Reshaping a minibinder for a cofactor biosynthesis protein

The target was a dinitrogenase iron-molybdenum cofactor biosynthesis protein from Eggerthella sinensis, possibly a single domain of it: MRIAVASEGLDVSPYFRHCASFTCYKIECGIIVECQNMPNPHQTPARLAAVLRELDVNTLITGTIERDTVDALRAADIDVVANQKGSARAAAEAHLAHTLIGSDEWHSDEEGRNAVEA

The starting design was a 73-residue minibinder: PSEEEIFEELVEQMYEELGDKLSLKEIKKYVKEFMKGFKETFGPFDSEASIKKLRKNFKALLKFLKLIFSDNN

The site centered on a target strand running from Glu34 to Pro39, the following loop with Pro41, and a helix bearing Arg47, Val51 and Leu55. The binder lay across it using its second and third helices. None of these binders was made or assayed, so all structures and outcomes are predictions. Each mutant was compared with the best design so far, called the parent.

The first mutant changed binder glutamate 33 to tryptophan and isoleucine 68 to valine. Glu33 had grazed target Ser21 and Asn37, while Ile68 rested on Pro41 and Val51. Predicted binding was unchanged. Trp33 packed more fully, but Val68 lost a backbone hydrogen bond to target Arg47, so the effects may have cancelled.

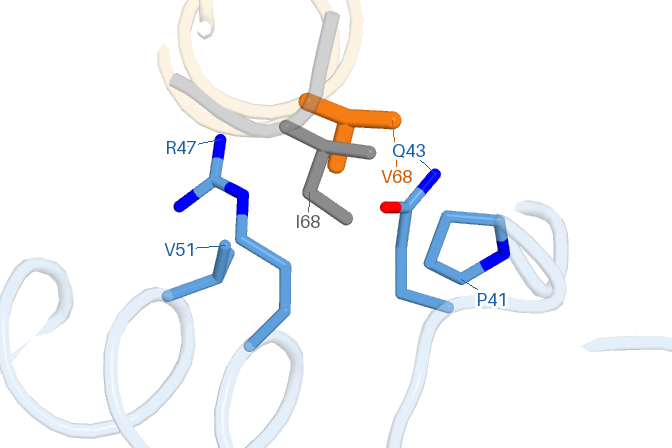
Isoleucine 68 to valine near target Pro41 and Val51, with the old side chain gray, the new one orange and target residues blue. Only one of the repeated predictions is pictured each time, with dashes for its possible hydrogen bonds; the description keeps to bonds found in a majority of the models.

Next came tyrosine 30 to lysine, phenylalanine 42 to valine, leucine 61 to phenylalanine and phenylalanine 64 to tyrosine. The originals had touched the target strand between Val33 and Pro39, with Phe64 also reaching the helix. This mutant came out behind in the prediction. It could not be placed reliably on the target, and no single swap could be blamed.

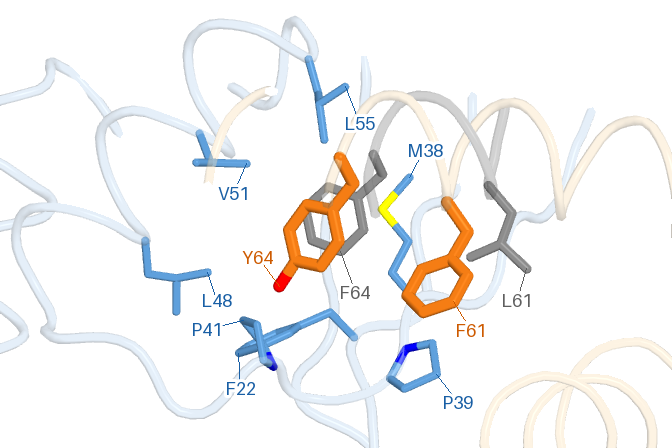
Phenylalanine 64 to tyrosine and leucine 61 to phenylalanine, near target Met38, Val51 and Leu55.

Another mutant combined lysine 53 to alanine, asparagine 57 to histidine, leucine 65 to phenylalanine and aspartate 71 to tyrosine. On the target, Asn57 had hydrogen-bonded to Cys35 and Gln36, Leu65 had touched Pro39, and the others had brushed Val33 and Arg47. The set was predicted to be harmless but was not kept. The binder shifted, and Tyr71's new hold on target Arg47 perhaps offset the lost bond to Cys35.

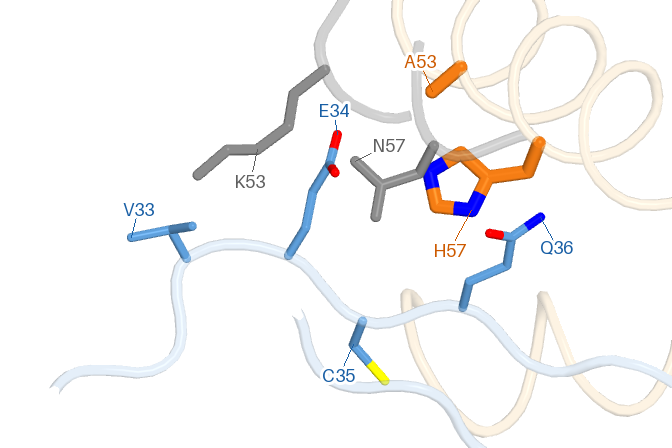
Asparagine 57 to histidine and lysine 53 to alanine, along target Val33 to Gln36.

Phenylalanine 64 to tyrosine was then paired with leucine 65 to tyrosine, replacing residues that covered target Met38, Pro39 and the helix. Predicted binding stayed level. Tyr65 hydrogen-bonded to the target's Pro39 backbone while Tyr64 let go of Met38 and Leu52, possibly an even trade.

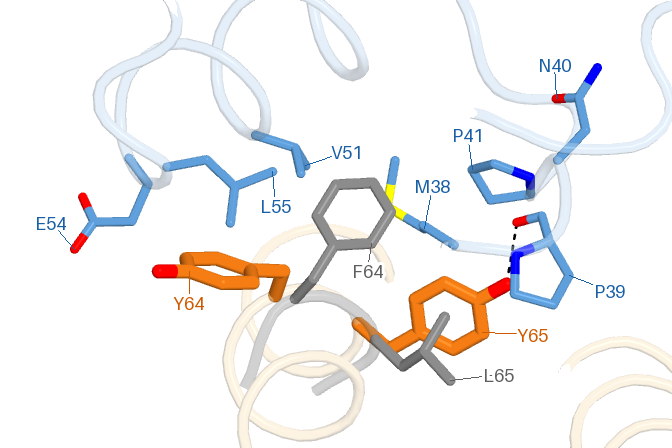
Phenylalanine 64 and leucine 65 to tyrosine, near target Met38, Pro39 and Val51.

Threonine 41 to glutamate altered a residue that touched target Cys35 and bonded through its backbone to Arg89. The prediction was about the same as the parent's. Glu41 formed a salt bridge with Arg89, but neighboring Phe42 lost its packing, which may have erased any benefit.

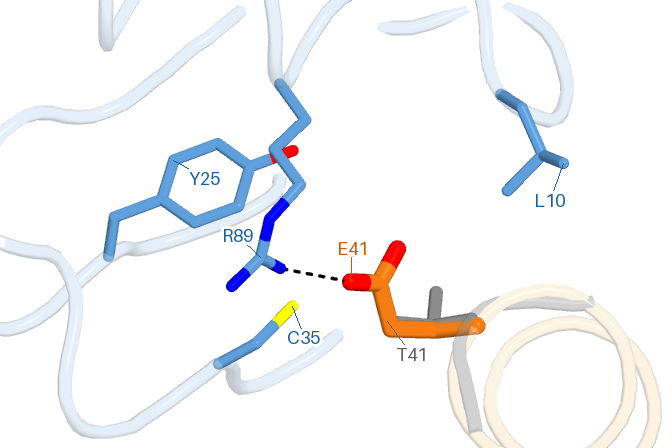
Threonine 41 to glutamate near target Cys35 and Arg89, with the old binder laid onto the new pose.

The next swaps were tyrosine 30 to glutamate, glutamate 33 to tyrosine, phenylalanine 42 to aspartate and phenylalanine 69 to leucine. Tyr30 and Phe42 had leaned on the target strand, Glu33 had skimmed it, and Phe69 had no lasting contact. Predicted binding was reduced, and no dependable pose emerged. Trading contacting rings for acids was a plausible cause.

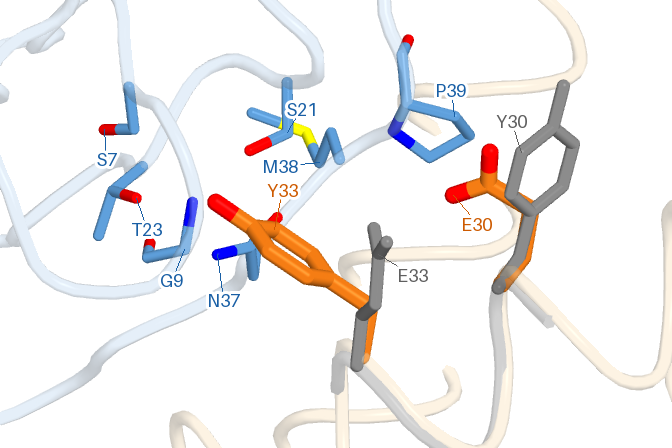
Glutamate 33 to tyrosine and tyrosine 30 to glutamate, laid onto the parent's pose near target Ser21, Asn37 and Pro39.

Glutamate 40 to arginine reversed a charge lying against target Leu10. The swap was predicted to be harmful. The binder's placement became uncertain, leaving no contacts to explain why, though repulsion from target Arg89 was one possibility.

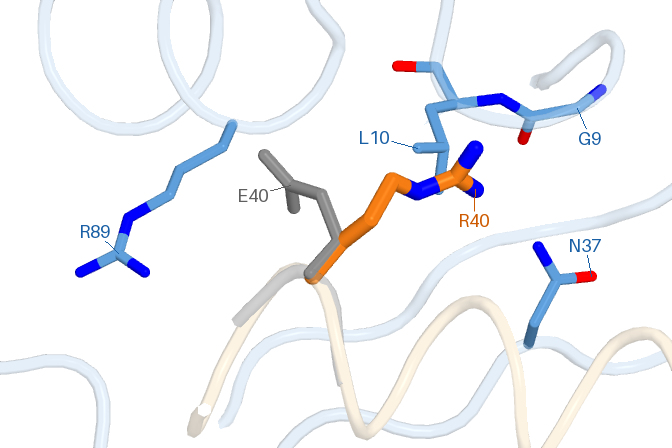
Glutamate 40 to arginine, laid onto the parent's pose near target Leu10 and Arg89.

Threonine 41 to glutamine arrived with alanine 60 to phenylalanine. Thr41 had met target Cys35 and Arg89, and Ala60 only Gln36. This mutant came out far ahead in the prediction and became the parent. Phe60 spread across target Arg2, Cys24, Gln36, Met38 and Leu55, while Gln41 reached Leu10. The ring probably filled a gap between the target's sheet and helix that alanine left empty, although neither swap was tried alone.

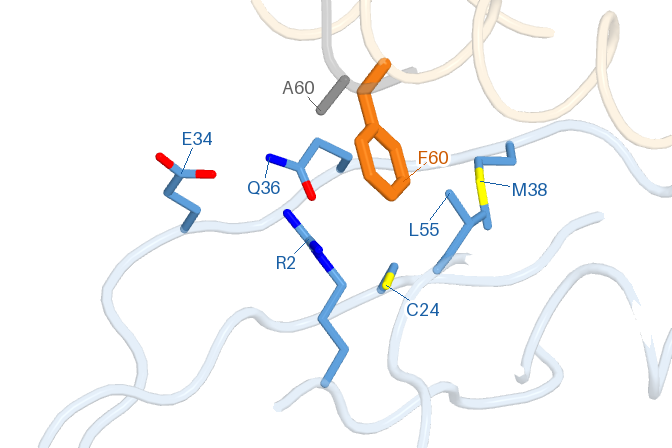
Alanine 60 to phenylalanine among target Arg2, Cys24, Gln36, Met38 and Leu55.

Glycine 37 to leucine added a side chain where the binder had scarcely met target Asn37. Predicted binding improved, and the swap was carried forward. Leu37 settled against target Ser21, Asn37 and Pro39. It likely buried more surface, and may also have steadied the binder, since leucine suits a helix better than glycine.

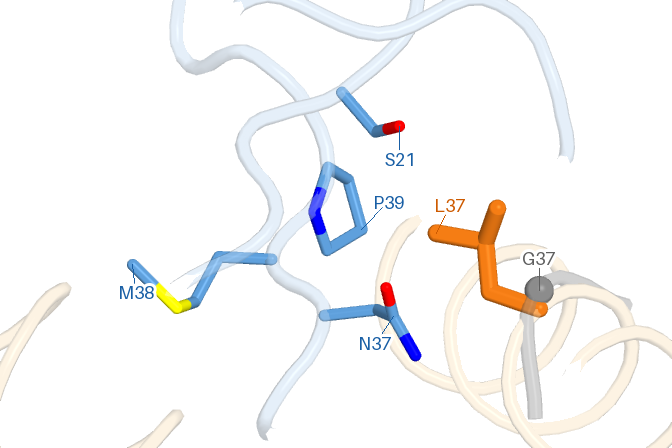
Glycine 37 to leucine beside target Ser21, Asn37 and Pro39.

Isoleucine 68 to methionine revisited a residue now touching target Pro41, Gln43 and Val51, with a backbone bond to Arg47. It was predicted to be helpful and joined the parent. Met68 gave up that bond but added packing against target Arg47 and Leu48. Its long, flexible chain apparently reached surface that branched isoleucine and valine could not.

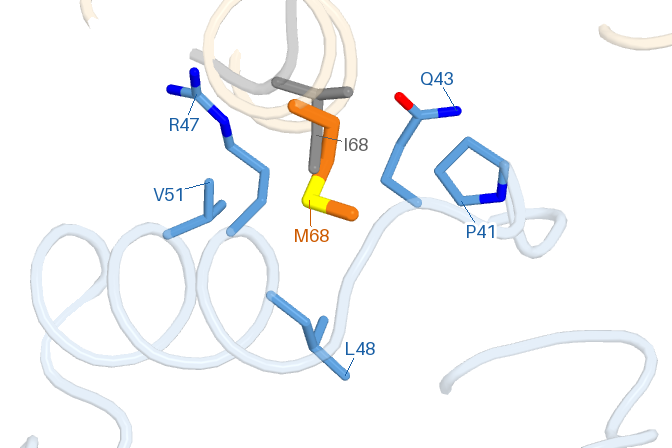
Isoleucine 68 to methionine among target Pro41, Arg47, Leu48 and Val51.

Tyrosine 30 to phenylalanine and leucine 61 to phenylalanine followed. Both originals lay on target Pro39, with Tyr30 also on Pro41 and Leu61 on Met38. Predicted binding held steady, so the parent stayed. Phe30 retained Pro41 and Phe61 kept leucine's partners, suggesting that the tyrosine hydroxyl mattered little.

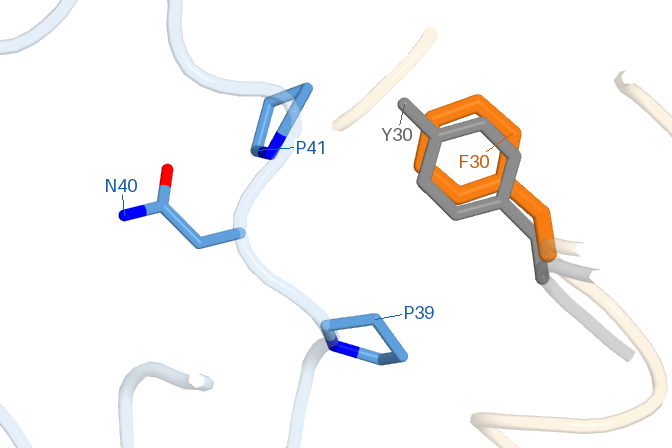
Tyrosine 30 to phenylalanine beside target Pro39 and Pro41.

A further mutant took leucine 37 to methionine, leucine 61 to valine, phenylalanine 64 to alanine and leucine 67 to isoleucine. Leu37 and Leu61 had covered the target strand, Leu67 its helix, and Phe64 both. It fell far behind in the prediction. Met37 gained contacts, but the others lost some, and Ala64 held only target Met38. Hollowing out the hydrophobic center was the likely cost.

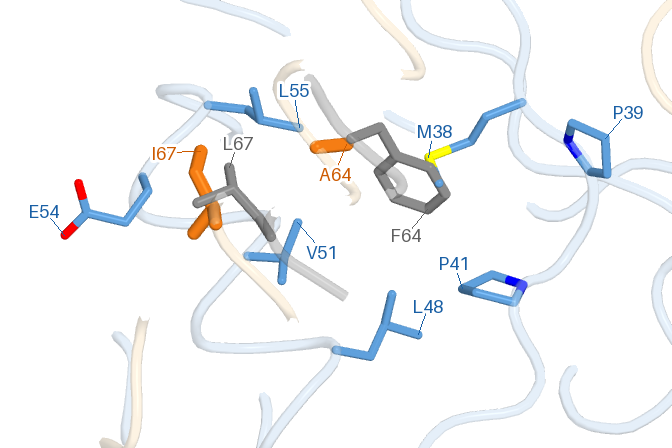
Phenylalanine 64 to alanine and leucine 67 to isoleucine, facing target Met38, Val51 and Leu55.

Leucine 61 to phenylalanine was then tried alone, over target Met38 and Pro39. It was predicted to be harmless, and leucine remained. The ring touched the same residues, so its extra bulk seemingly found nothing new to cover.

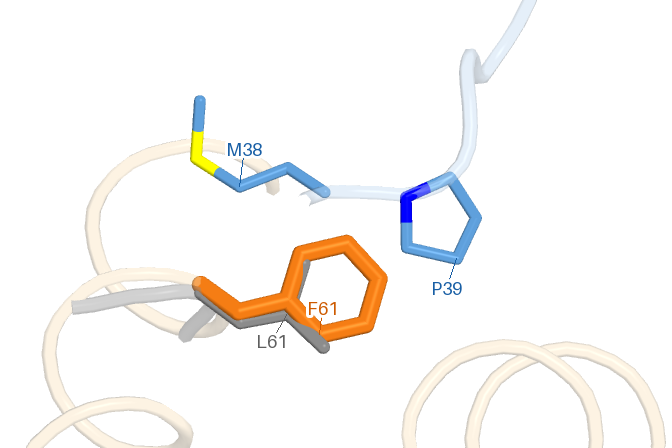
Leucine 61 to phenylalanine beside target Met38 and Pro39.

Then came phenylalanine 42 to valine, phenylalanine 60 to tyrosine, phenylalanine 69 to tyrosine and asparagine 72 to valine. On the target, Phe42 had touched Cys35, Phe60 the patch around Cys24, and Phe69 Pro41 and Gln43, while Asn72 grazed Arg47. Predicted binding was reduced. Tyr60 and Val72 made hydrogen bonds to target Arg2 and Arg47, but Val42 and Tyr69 lost packing, which may have mattered more.

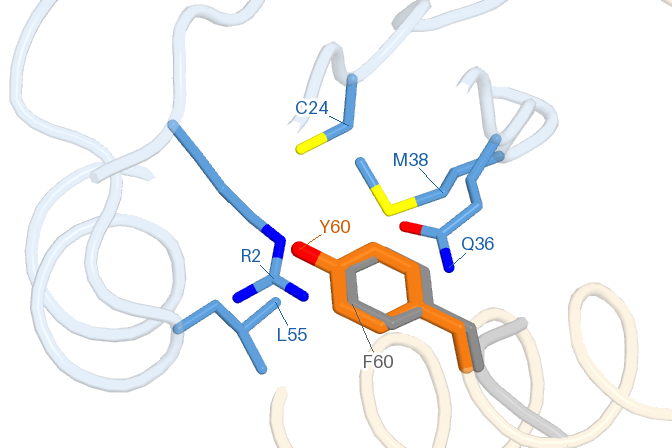
Phenylalanine 60 to tyrosine among target Arg2, Cys24 and Met38.

Asparagine 57 to glutamate was combined with phenylalanine 69 to tyrosine. Asn57 had hydrogen-bonded to the target's Cys35 backbone, and Phe69 had rested on Pro41 and Gln43. The pair was predicted to be very harmful. Glu57 lost the bond, and Tyr69 lost Gln43. Unlike asparagine, glutamate cannot donate a side-chain hydrogen bond. Since the histidine mutant had lost the same bond without harm, burying a charge may have been the greater problem, though the swaps were not separated.

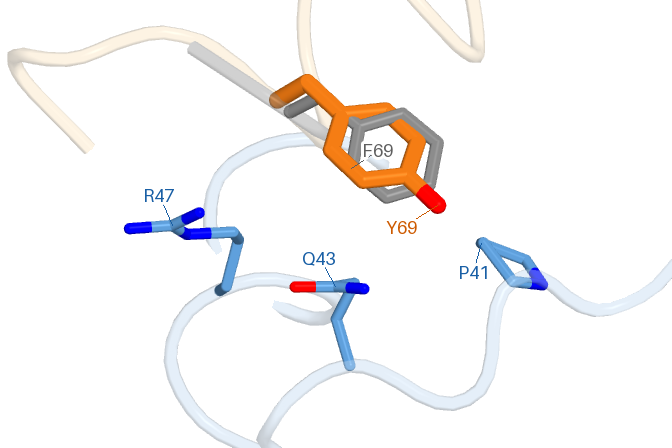
Phenylalanine 69 to tyrosine near target Pro41, Gln43 and Arg47.

Another mutant carried isoleucine 6 to leucine, glutamate 12 to serine, glutamate 40 to leucine and lysine 56 to tyrosine. Ile6 and Glu12 had no stable target contact, Glu40 touched target Leu10, and Lys56 formed a salt bridge with target Glu34. It came out ahead in the prediction, and all four swaps were kept. Leu40 covered target Gly9 as well as Leu10, and Tyr56 both packed against and hydrogen-bonded to Glu34. These two were the likelier contributors, as the first-helix swaps still made no steady contact.

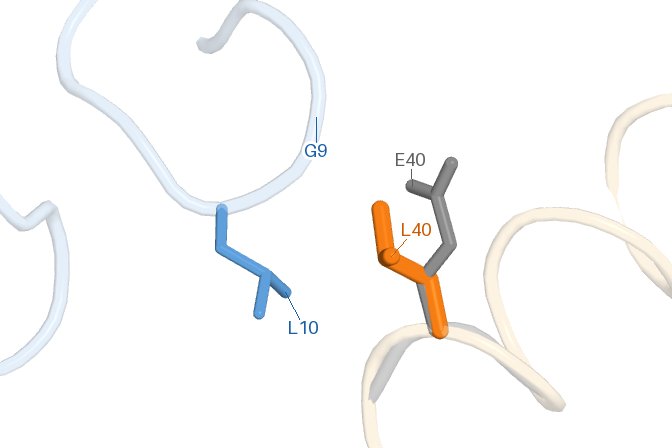
Glutamate 40 to leucine beside target Gly9 and Leu10.

That mutant was the best overall, with a confidently modelled interface and predicted binding far better than the start's: PSEEELFEELVSQMYEELGDKLSLKEIKKYVKEFMKLFKLQFGPFDSEASIKKLRYNFKFLLKFLKLMFSDNN

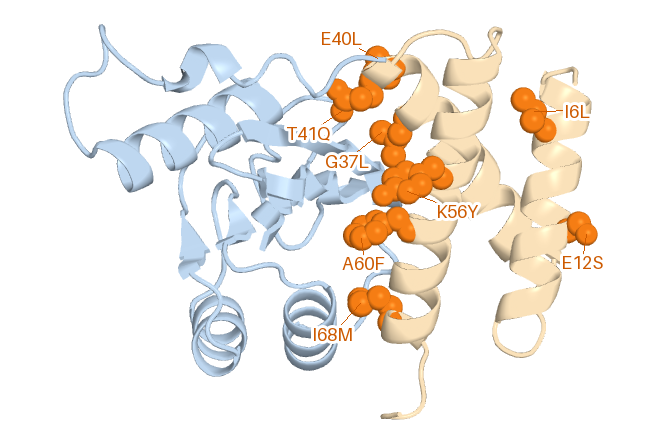
The final complex, with the target pale blue, the binder pale orange and side chains that differ from the start as orange spheres.

For this target, the predictions favor broad hydrophobic coverage of Met38, Pro39, Pro41, Val51 and Leu55. On the binder, that means phenylalanines at 60 and 64, a long, flexible methionine at 68, and leucine rather than glycine at 37. Position 61 accepts leucine or phenylalanine. Along the target strand, the favored design uses neutral hydrogen-bonding side chains, Gln41, Tyr56 and Asn57, with leucine at 40 and rings at 30, 42 and 69 around the edge. The predictions argue against arginine at 40 and, from combined swaps only, against shrinking the central hydrophobic residues, placing charges at 30 or 57, removing the ring at 42, or using tyrosine at 69.